Interviewer: The target is a peroxiredoxin family protein from Chitinophaga: MVVIVFSVDCDHCKHLTTDIIKNIDKFKNKQVLMITPFGPQPMAQYYSDFKIANYPTITMASEPTRQIMYFYNLKEFPGVYFYDKKGNLIEKHFEGGVTAADLLK

The starting nanobody, numbered sequentially, is: QVQLQESGGGLVQPGGSLRLSCAASGSSIIHSAMGWYRQAPGKQREQVATILKNGSTDYADSVKGRFTISRDNAKNTVYLQMNSLKPEDTAVYYCNAFRTDRRGRIDDSWGQGTQVTVSS

Modelled complex:
Amino acid sequence: MVVIVFSVDCDHCKHLTTDIIKNIDKFKNKQVLMITPFGPQPMAQYYSDFKIANYPTITMASEPTRQIMYFYNLKEFPGVYFYDKKGNLIEKHFEGGVTAADLLK
Amino acid sequence: QVQLQESGGGLVQPGGSLRLSCAASGSSIIHSAMGWYRQAPGKQREQVATILKNGSTDYADSVKGRFTISRDNAKNTVYLQMNSLKPEDTAVYYCNAFRTDRRGRIDDSWGQGTQVTVSS
């Protein structure tokens, strides 16, 4: 599983989302959880704009208390975190300019 | 980087109204998502309302229809109009400025809070 902490208002986040969608066939066996610290309404707009409903391997959630950002000590969007099947954090990826290829390692 | 100063809190009877203001200084809020959060004693801080730089708003279900967030970028100020106040709205209310720079760096600034007490 890959967890992506993102902002609805972040160009790097939008570019990563587009890049994942362009390469969606490579994600058939990799679950992507996208979490935003914005509320449900801005998240729903982003979800609709990128047509996320078409991509079952992508799940999107809102966490407006921002505890997810503080838990990871996130300094830049997007934050990318890899988890194994037991729910253990395997690798904290660096923040900022991340590509779909980086998610498929 | 941005400093936030809340005002307008106080004691009000149930059913009453208050208007909170959040004056920003040090930076313009034009590129920030602005918000109001609240925290009652012994509880986690919760989102009350957020307004994006494009003017889009989001509200907690508990305040929808009663509270209205607005922004005046020219005055560098954000407001929370609170109507039909209930005892459960009693909390410290915090203003927040949240933005991401061109590199994606997070700038998350908080005011010191203003007390709102709704009691007979």

Designer: All structures and binding outcomes here come from computation, not measurement.

Interviewer: The binder's Leu52, in CDR2, rests against target Phe38 and Pro42. Assess whether L52Y damages binding.

Designer: It doesn't; predicted binding improves. Tyrosine keeps both contacts and hydrogen-bonds to the target's Gly39 backbone, which probably anchors it better. This becomes the template, the best design so far, on which further replacements are made.

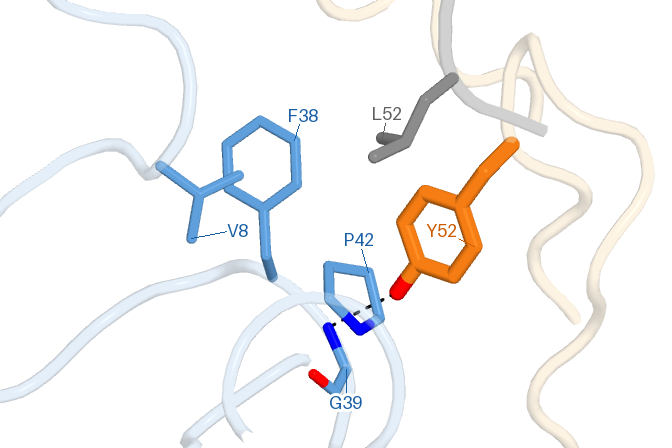
L52Y beside Phe38, Gly39 and Pro42, with the old side chain gray, the new orange and target residues blue. Each close-up shows one of several predicted models, with close polar atoms joined by dashes; the text counts only contacts that most of the models share.

Interviewer: In CDR3, Arg103's backbone hydrogen-bonds to target His12. Suppose R103E were present. Would this be a poorer binder?

Designer: No, it is predicted to be about as good. Glutamate keeps that bond and leans on His12. Charge seems unimportant here, and the template stays.

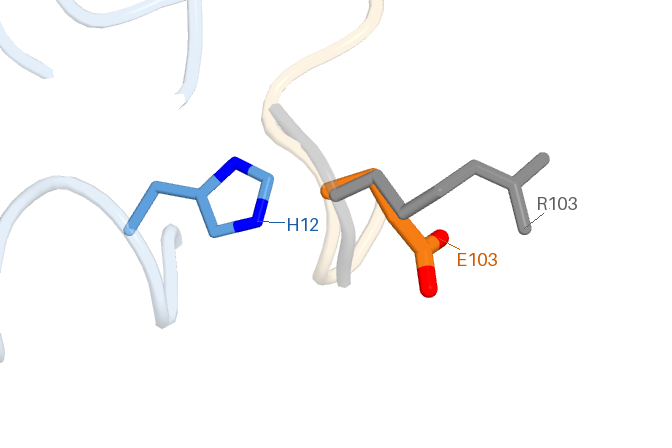
R103E beside target His12.

Interviewer: CDR2's Asp58 touches target Gly39. If we make D58T, do we lose affinity?

Designer: Yes, predicted affinity falls. Threonine touches both Gly39 and the target's Pro40, so the contacts don't explain the loss.

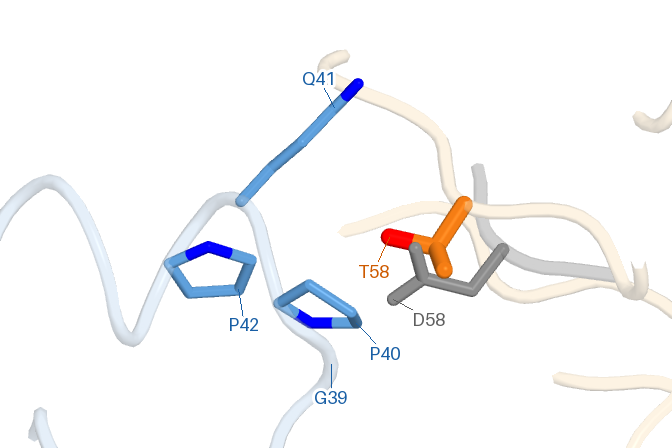
D58T beside target Gly39 through Pro42.

Interviewer: CDR3's Phe98 sits among target Pro37, Phe38, Arg66, Met69 and Phe77. True or false: with F98Y, the binder no longer binds as well as the template.

Designer: True, it binds far less well in the prediction. Tyrosine has the same neighbours, but this largely hydrophobic pocket may lack room or a hydrogen-bonding partner for its hydroxyl.

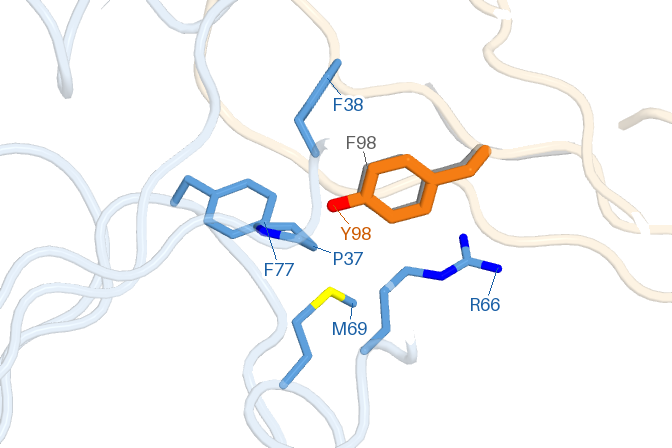
F98Y among target Pro37, Phe38, Arg66, Met69 and Phe77.

Interviewer: CDR3's Arg102 makes a salt bridge and a backbone-to-backbone hydrogen bond with target Asp11. Is my colleague right that R102L binds more poorly?

Designer: No, computed binding is comparable. Leucine keeps the backbone bond and lies against Asp11, so the salt bridge looks dispensable. The template keeps arginine.

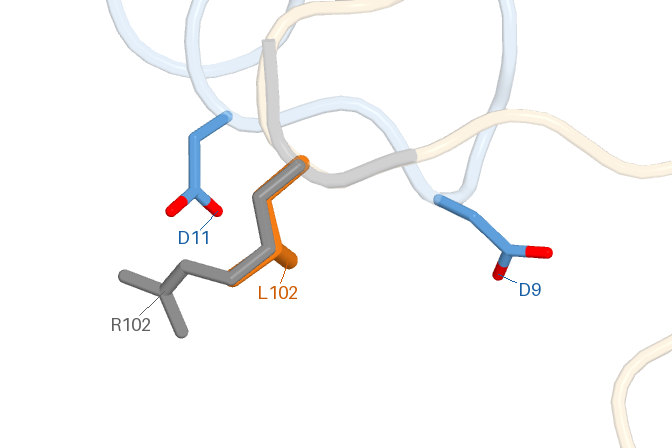
R102L near target Asp9 and Asp11.

Interviewer: CDR3's Asp108 forms a salt bridge with target Arg66 and a hydrogen bond with Tyr70. If D108E were the only difference from the template, would binding remain the same?

Designer: No, it is predicted to increase. Glutamate preserves both interactions and also packs against Tyr70; its extra methylene probably gives a more comfortable reach. D108E joins the template.

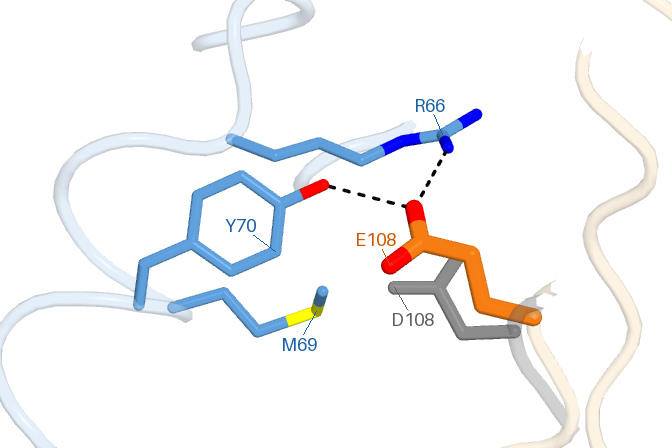
D108E near target Arg66, Met69 and Tyr70.

Interviewer: The binder's Tyr52 touches target Phe38 and Pro42 and bonds to Gly39's backbone. Assess whether Y52P damages binding.

Designer: It does; modelled binding suffers badly. Proline retains only Pro42, and the neighbouring binder residue Lys53 loses its salt bridge to target Asp9. Besides removing the hydroxyl, proline may distort the loop.

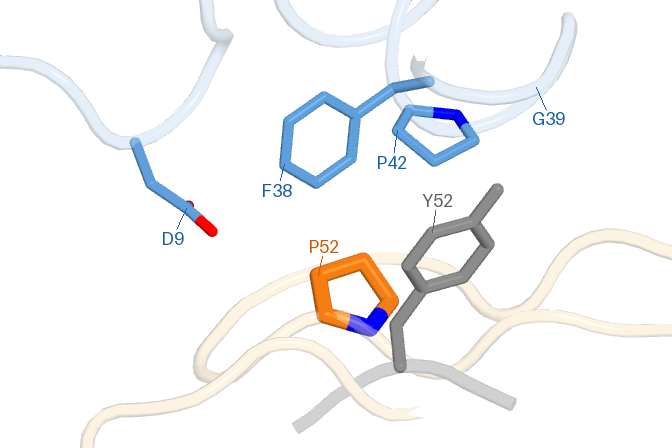
Y52P near target Asp9, Phe38, Gly39 and Pro42.

Interviewer: Back to the binder's Phe98, in the pocket lined by target Phe38, Met69 and Phe77. Would F98V make a poorer binder?

Designer: Yes, the prediction is poorer. Valine reaches only Phe38 and Arg66, losing Pro37, Met69 and Phe77. It likely underfills the pocket, though that costs less than tyrosine does.

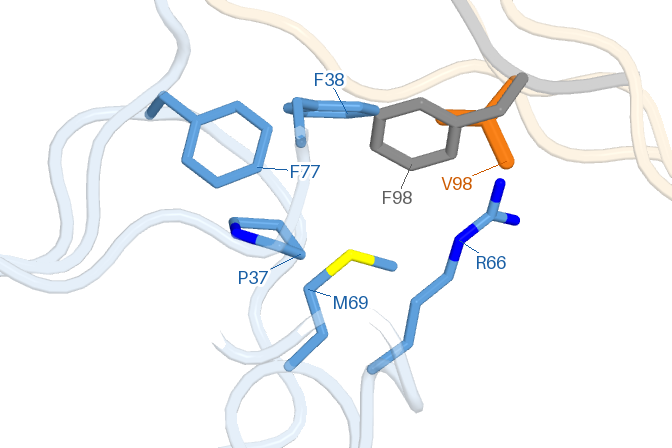
F98V among target Pro37, Phe38, Arg66, Met69 and Phe77.

Interviewer: The binder's Arg103 meets target His12 through its backbone. If we make R103K, do we lose affinity?

Designer: No, predicted affinity is kept. Lysine makes the same bond, which needs no particular side chain. The template is unchanged.

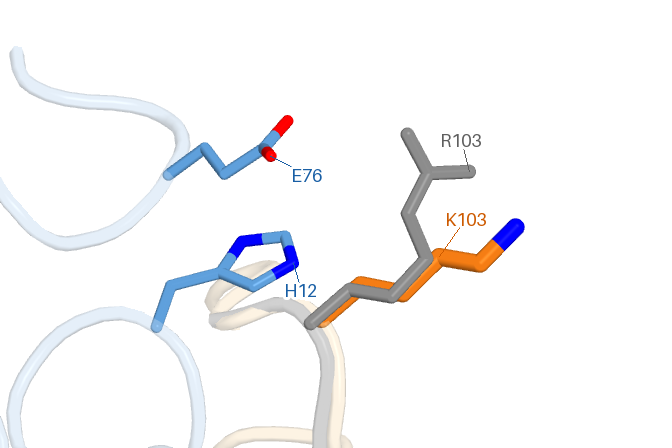
R103K near target His12 and Glu76.

Interviewer: CDR3's Thr100 hydrogen-bonds to target Ser7 and touches it and Phe77. True or false: with T100P, the binder falls short of the template.

Designer: True, it is expected to bind less well. Proline contacts Phe38 and Phe77 but cannot donate a hydrogen bond. The binder's Lys53 salt bridge and Arg103 backbone bond also vanish, suggesting that the loops shift.

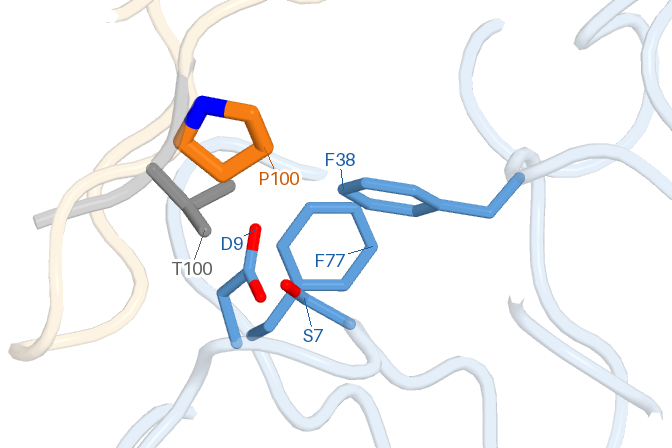
T100P near target Ser7, Asp9, Phe38 and Phe77.

Interviewer: The binder's Arg102 holds target Asp11 by charge and backbone. My colleague thinks R102Q weakens binding. What is your opinion?

Designer: Predicted binding is comparable, although glutamine hardly meets Asp11. Even the backbone bond seems optional. The template stays.

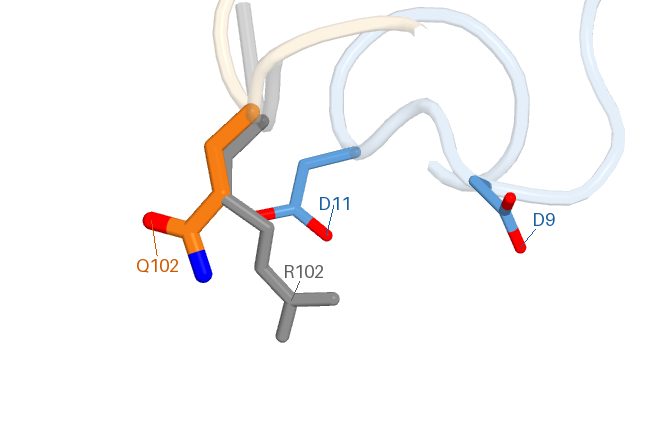
R102Q near target Asp9 and Asp11.

Interviewer: And if R102K alone altered that pairing with target Asp11, would binding remain the same?

Designer: Yes, the modelled binding is about the same. Lysine keeps the backbone bond and touches Asp11 without a salt bridge, again suggesting a tolerant position. It isn't carried forward.

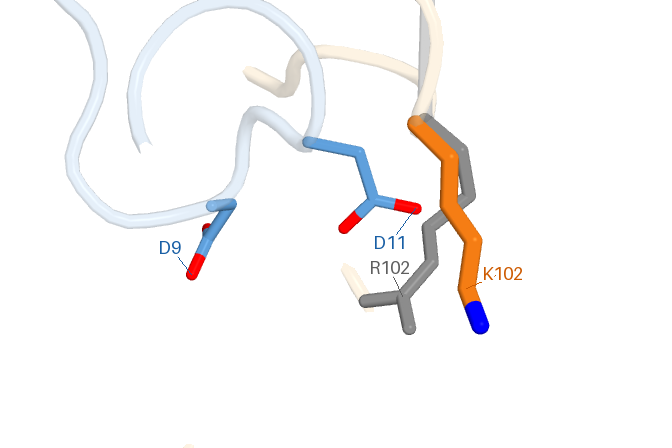
R102K near target Asp9 and Asp11.

Interviewer: CDR3's Ile106 lies against target Met69, Leu74, Lys75 and Phe77, and pairs backbones with Lys75. Assess whether I106Y damages binding.

Designer: It doesn't; computed binding improves. Tyrosine touches the same residues and trades the Lys75 bond for one to Leu74's backbone. A broad ring with a polar tip plausibly suits this patch. Meanwhile, the binder's Thr100 moves from target Ser7 and Phe77 to Asp9 and Phe38, which may contribute. I106Y enters the template.

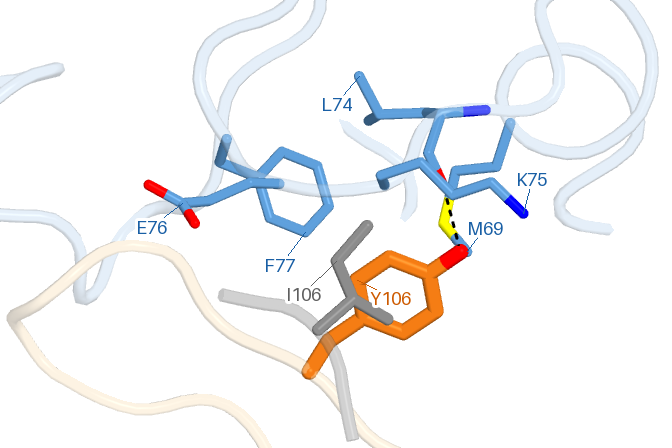
I106Y beside target Met69 and Leu74 through Phe77.

Interviewer: The binder's Tyr52 now bonds to target Gly39's backbone and touches Pro42. Suppose Y52L restored the original residue. Would the binder be poorer?

Designer: Yes, far poorer by prediction. Leucine holds only Pro42, and the binder's Asp58 also lets go of Gly39. The missing hydrogen bond is a likely cause.

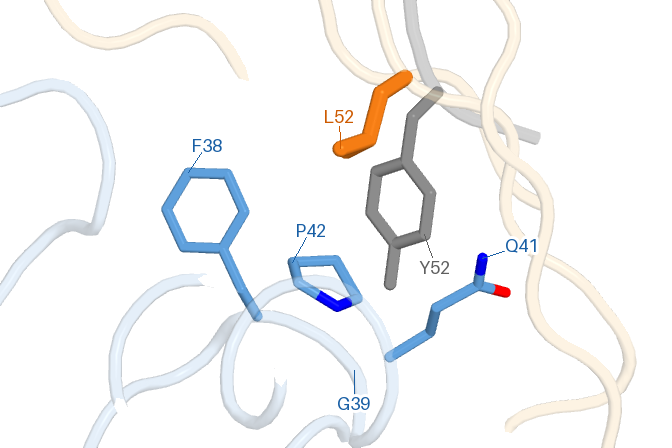
Y52L near target Phe38, Gly39, Gln41 and Pro42.

Interviewer: If we instead make Y52V, at that same contact with target Gly39 and Pro42, do we lose affinity?

Designer: Yes, predicted affinity falls, though less steeply. Valine touches Pro42 and picks up Phe38, perhaps softening the loss, but like leucine and proline it has no hydroxyl for Gly39.

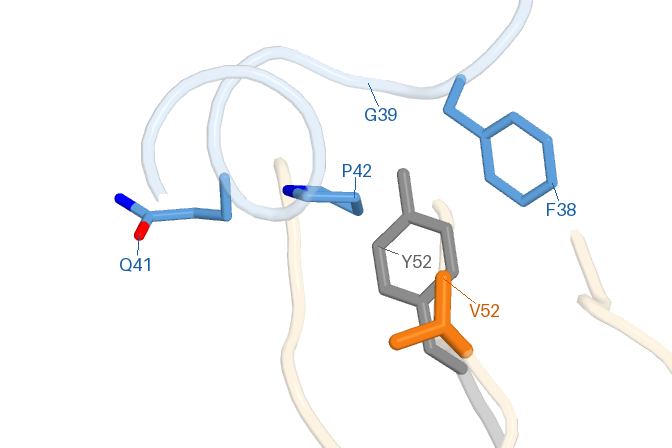
Y52V near target Phe38, Gly39, Gln41 and Pro42.

Interviewer: Asn96, at the base of CDR3, hydrogen-bonds to target Arg66. True or false: with N96T, the binder no longer matches the template.

Designer: True, modelled binding is much weaker, even though threonine still bonds to Arg66. Elsewhere, the binder's Gln47 leaves target Pro64, and its Asp58 loses Gly39 and a bond to Gln41's backbone. The shorter, branched side chain may change how the binder sits.

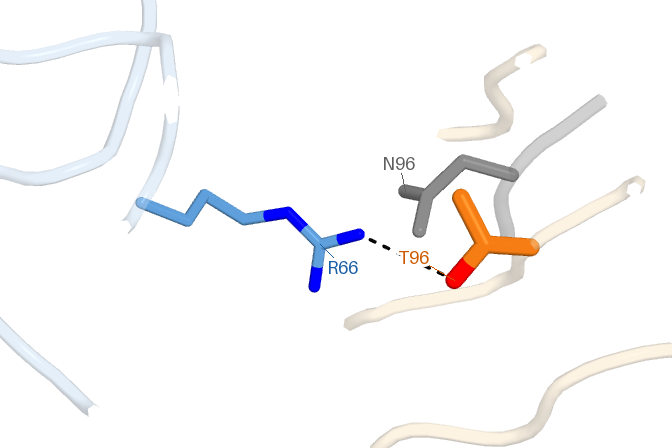
N96T beside target Arg66.

Interviewer: The binder's Arg103 now only grazes target His12, Glu76 and Phe77. Is my colleague right that R103T binds more poorly?

Designer: No, expected binding is comparable. Threonine is just as loosely engaged, so there is probably little to lose. The template stays.

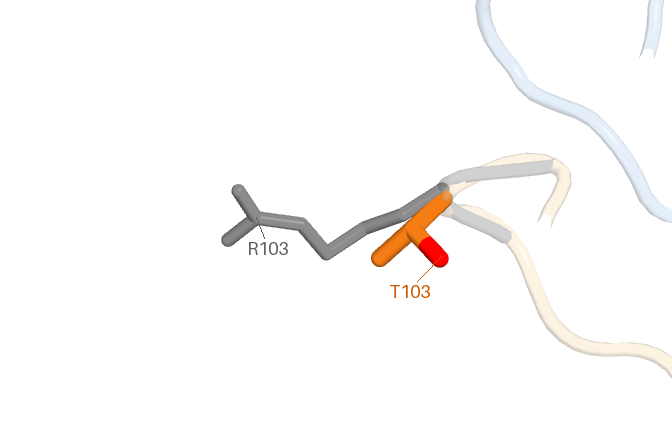
R103T, with no target residue close enough to be drawn.

Interviewer: Which design comes out best overall?

Designer: The one carrying L52Y/I106Y/D108E. It is predicted to bind far better than the start, and its modelled interface is a confident one.

Its sequence is: QVQLQESGGGLVQPGGSLRLSCAASGSSIIHSAMGWYRQAPGKQREQVATIYKNGSTDYADSVKGRFTISRDNAKNTVYLQMNSLKPEDTAVYYCNAFRTDRRGRYDESWGQGTQVTVSS

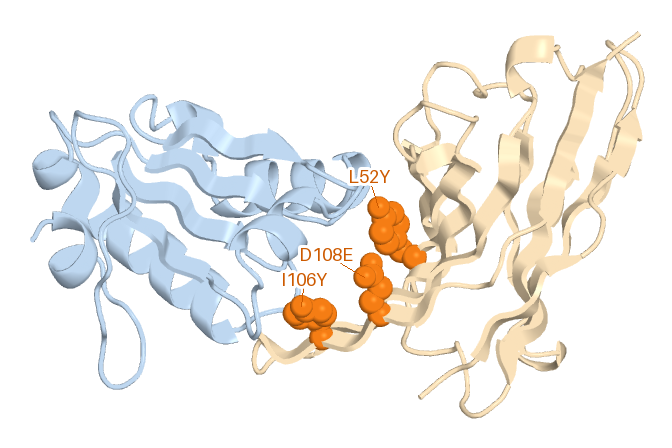
The final complex, with the target pale blue, the binder pale orange and the changed side chains as orange spheres.

Interviewer: What does this target want from a binder?

Designer: The predictions favor phenylalanine at binder position 98, filling the pocket formed by target Pro37, Phe38, Arg66, Met69 and Phe77. They favor tyrosines at 52 and 106, which combine packing with hydrogen bonds to the target backbone at Gly39 and Leu74. Around target Arg66, they prefer the binder's Asn96 and the longer acid, Glu108, which also engages target Tyr70.

Binder Asp58, against target Gly39 to Gln41, and Thr100, bonded to target Asp9, are worth keeping. Binder Tyr37, Gln47, Lys53 and Gly104 also make contacts, but no step varies them. Positions 102 and 103 accept every replacement tried, with no clear predicted gain.

The predictions argue against tyrosine or valine at 98, leucine or valine at 52, proline at 52 or 100, and threonine at 58 or 96.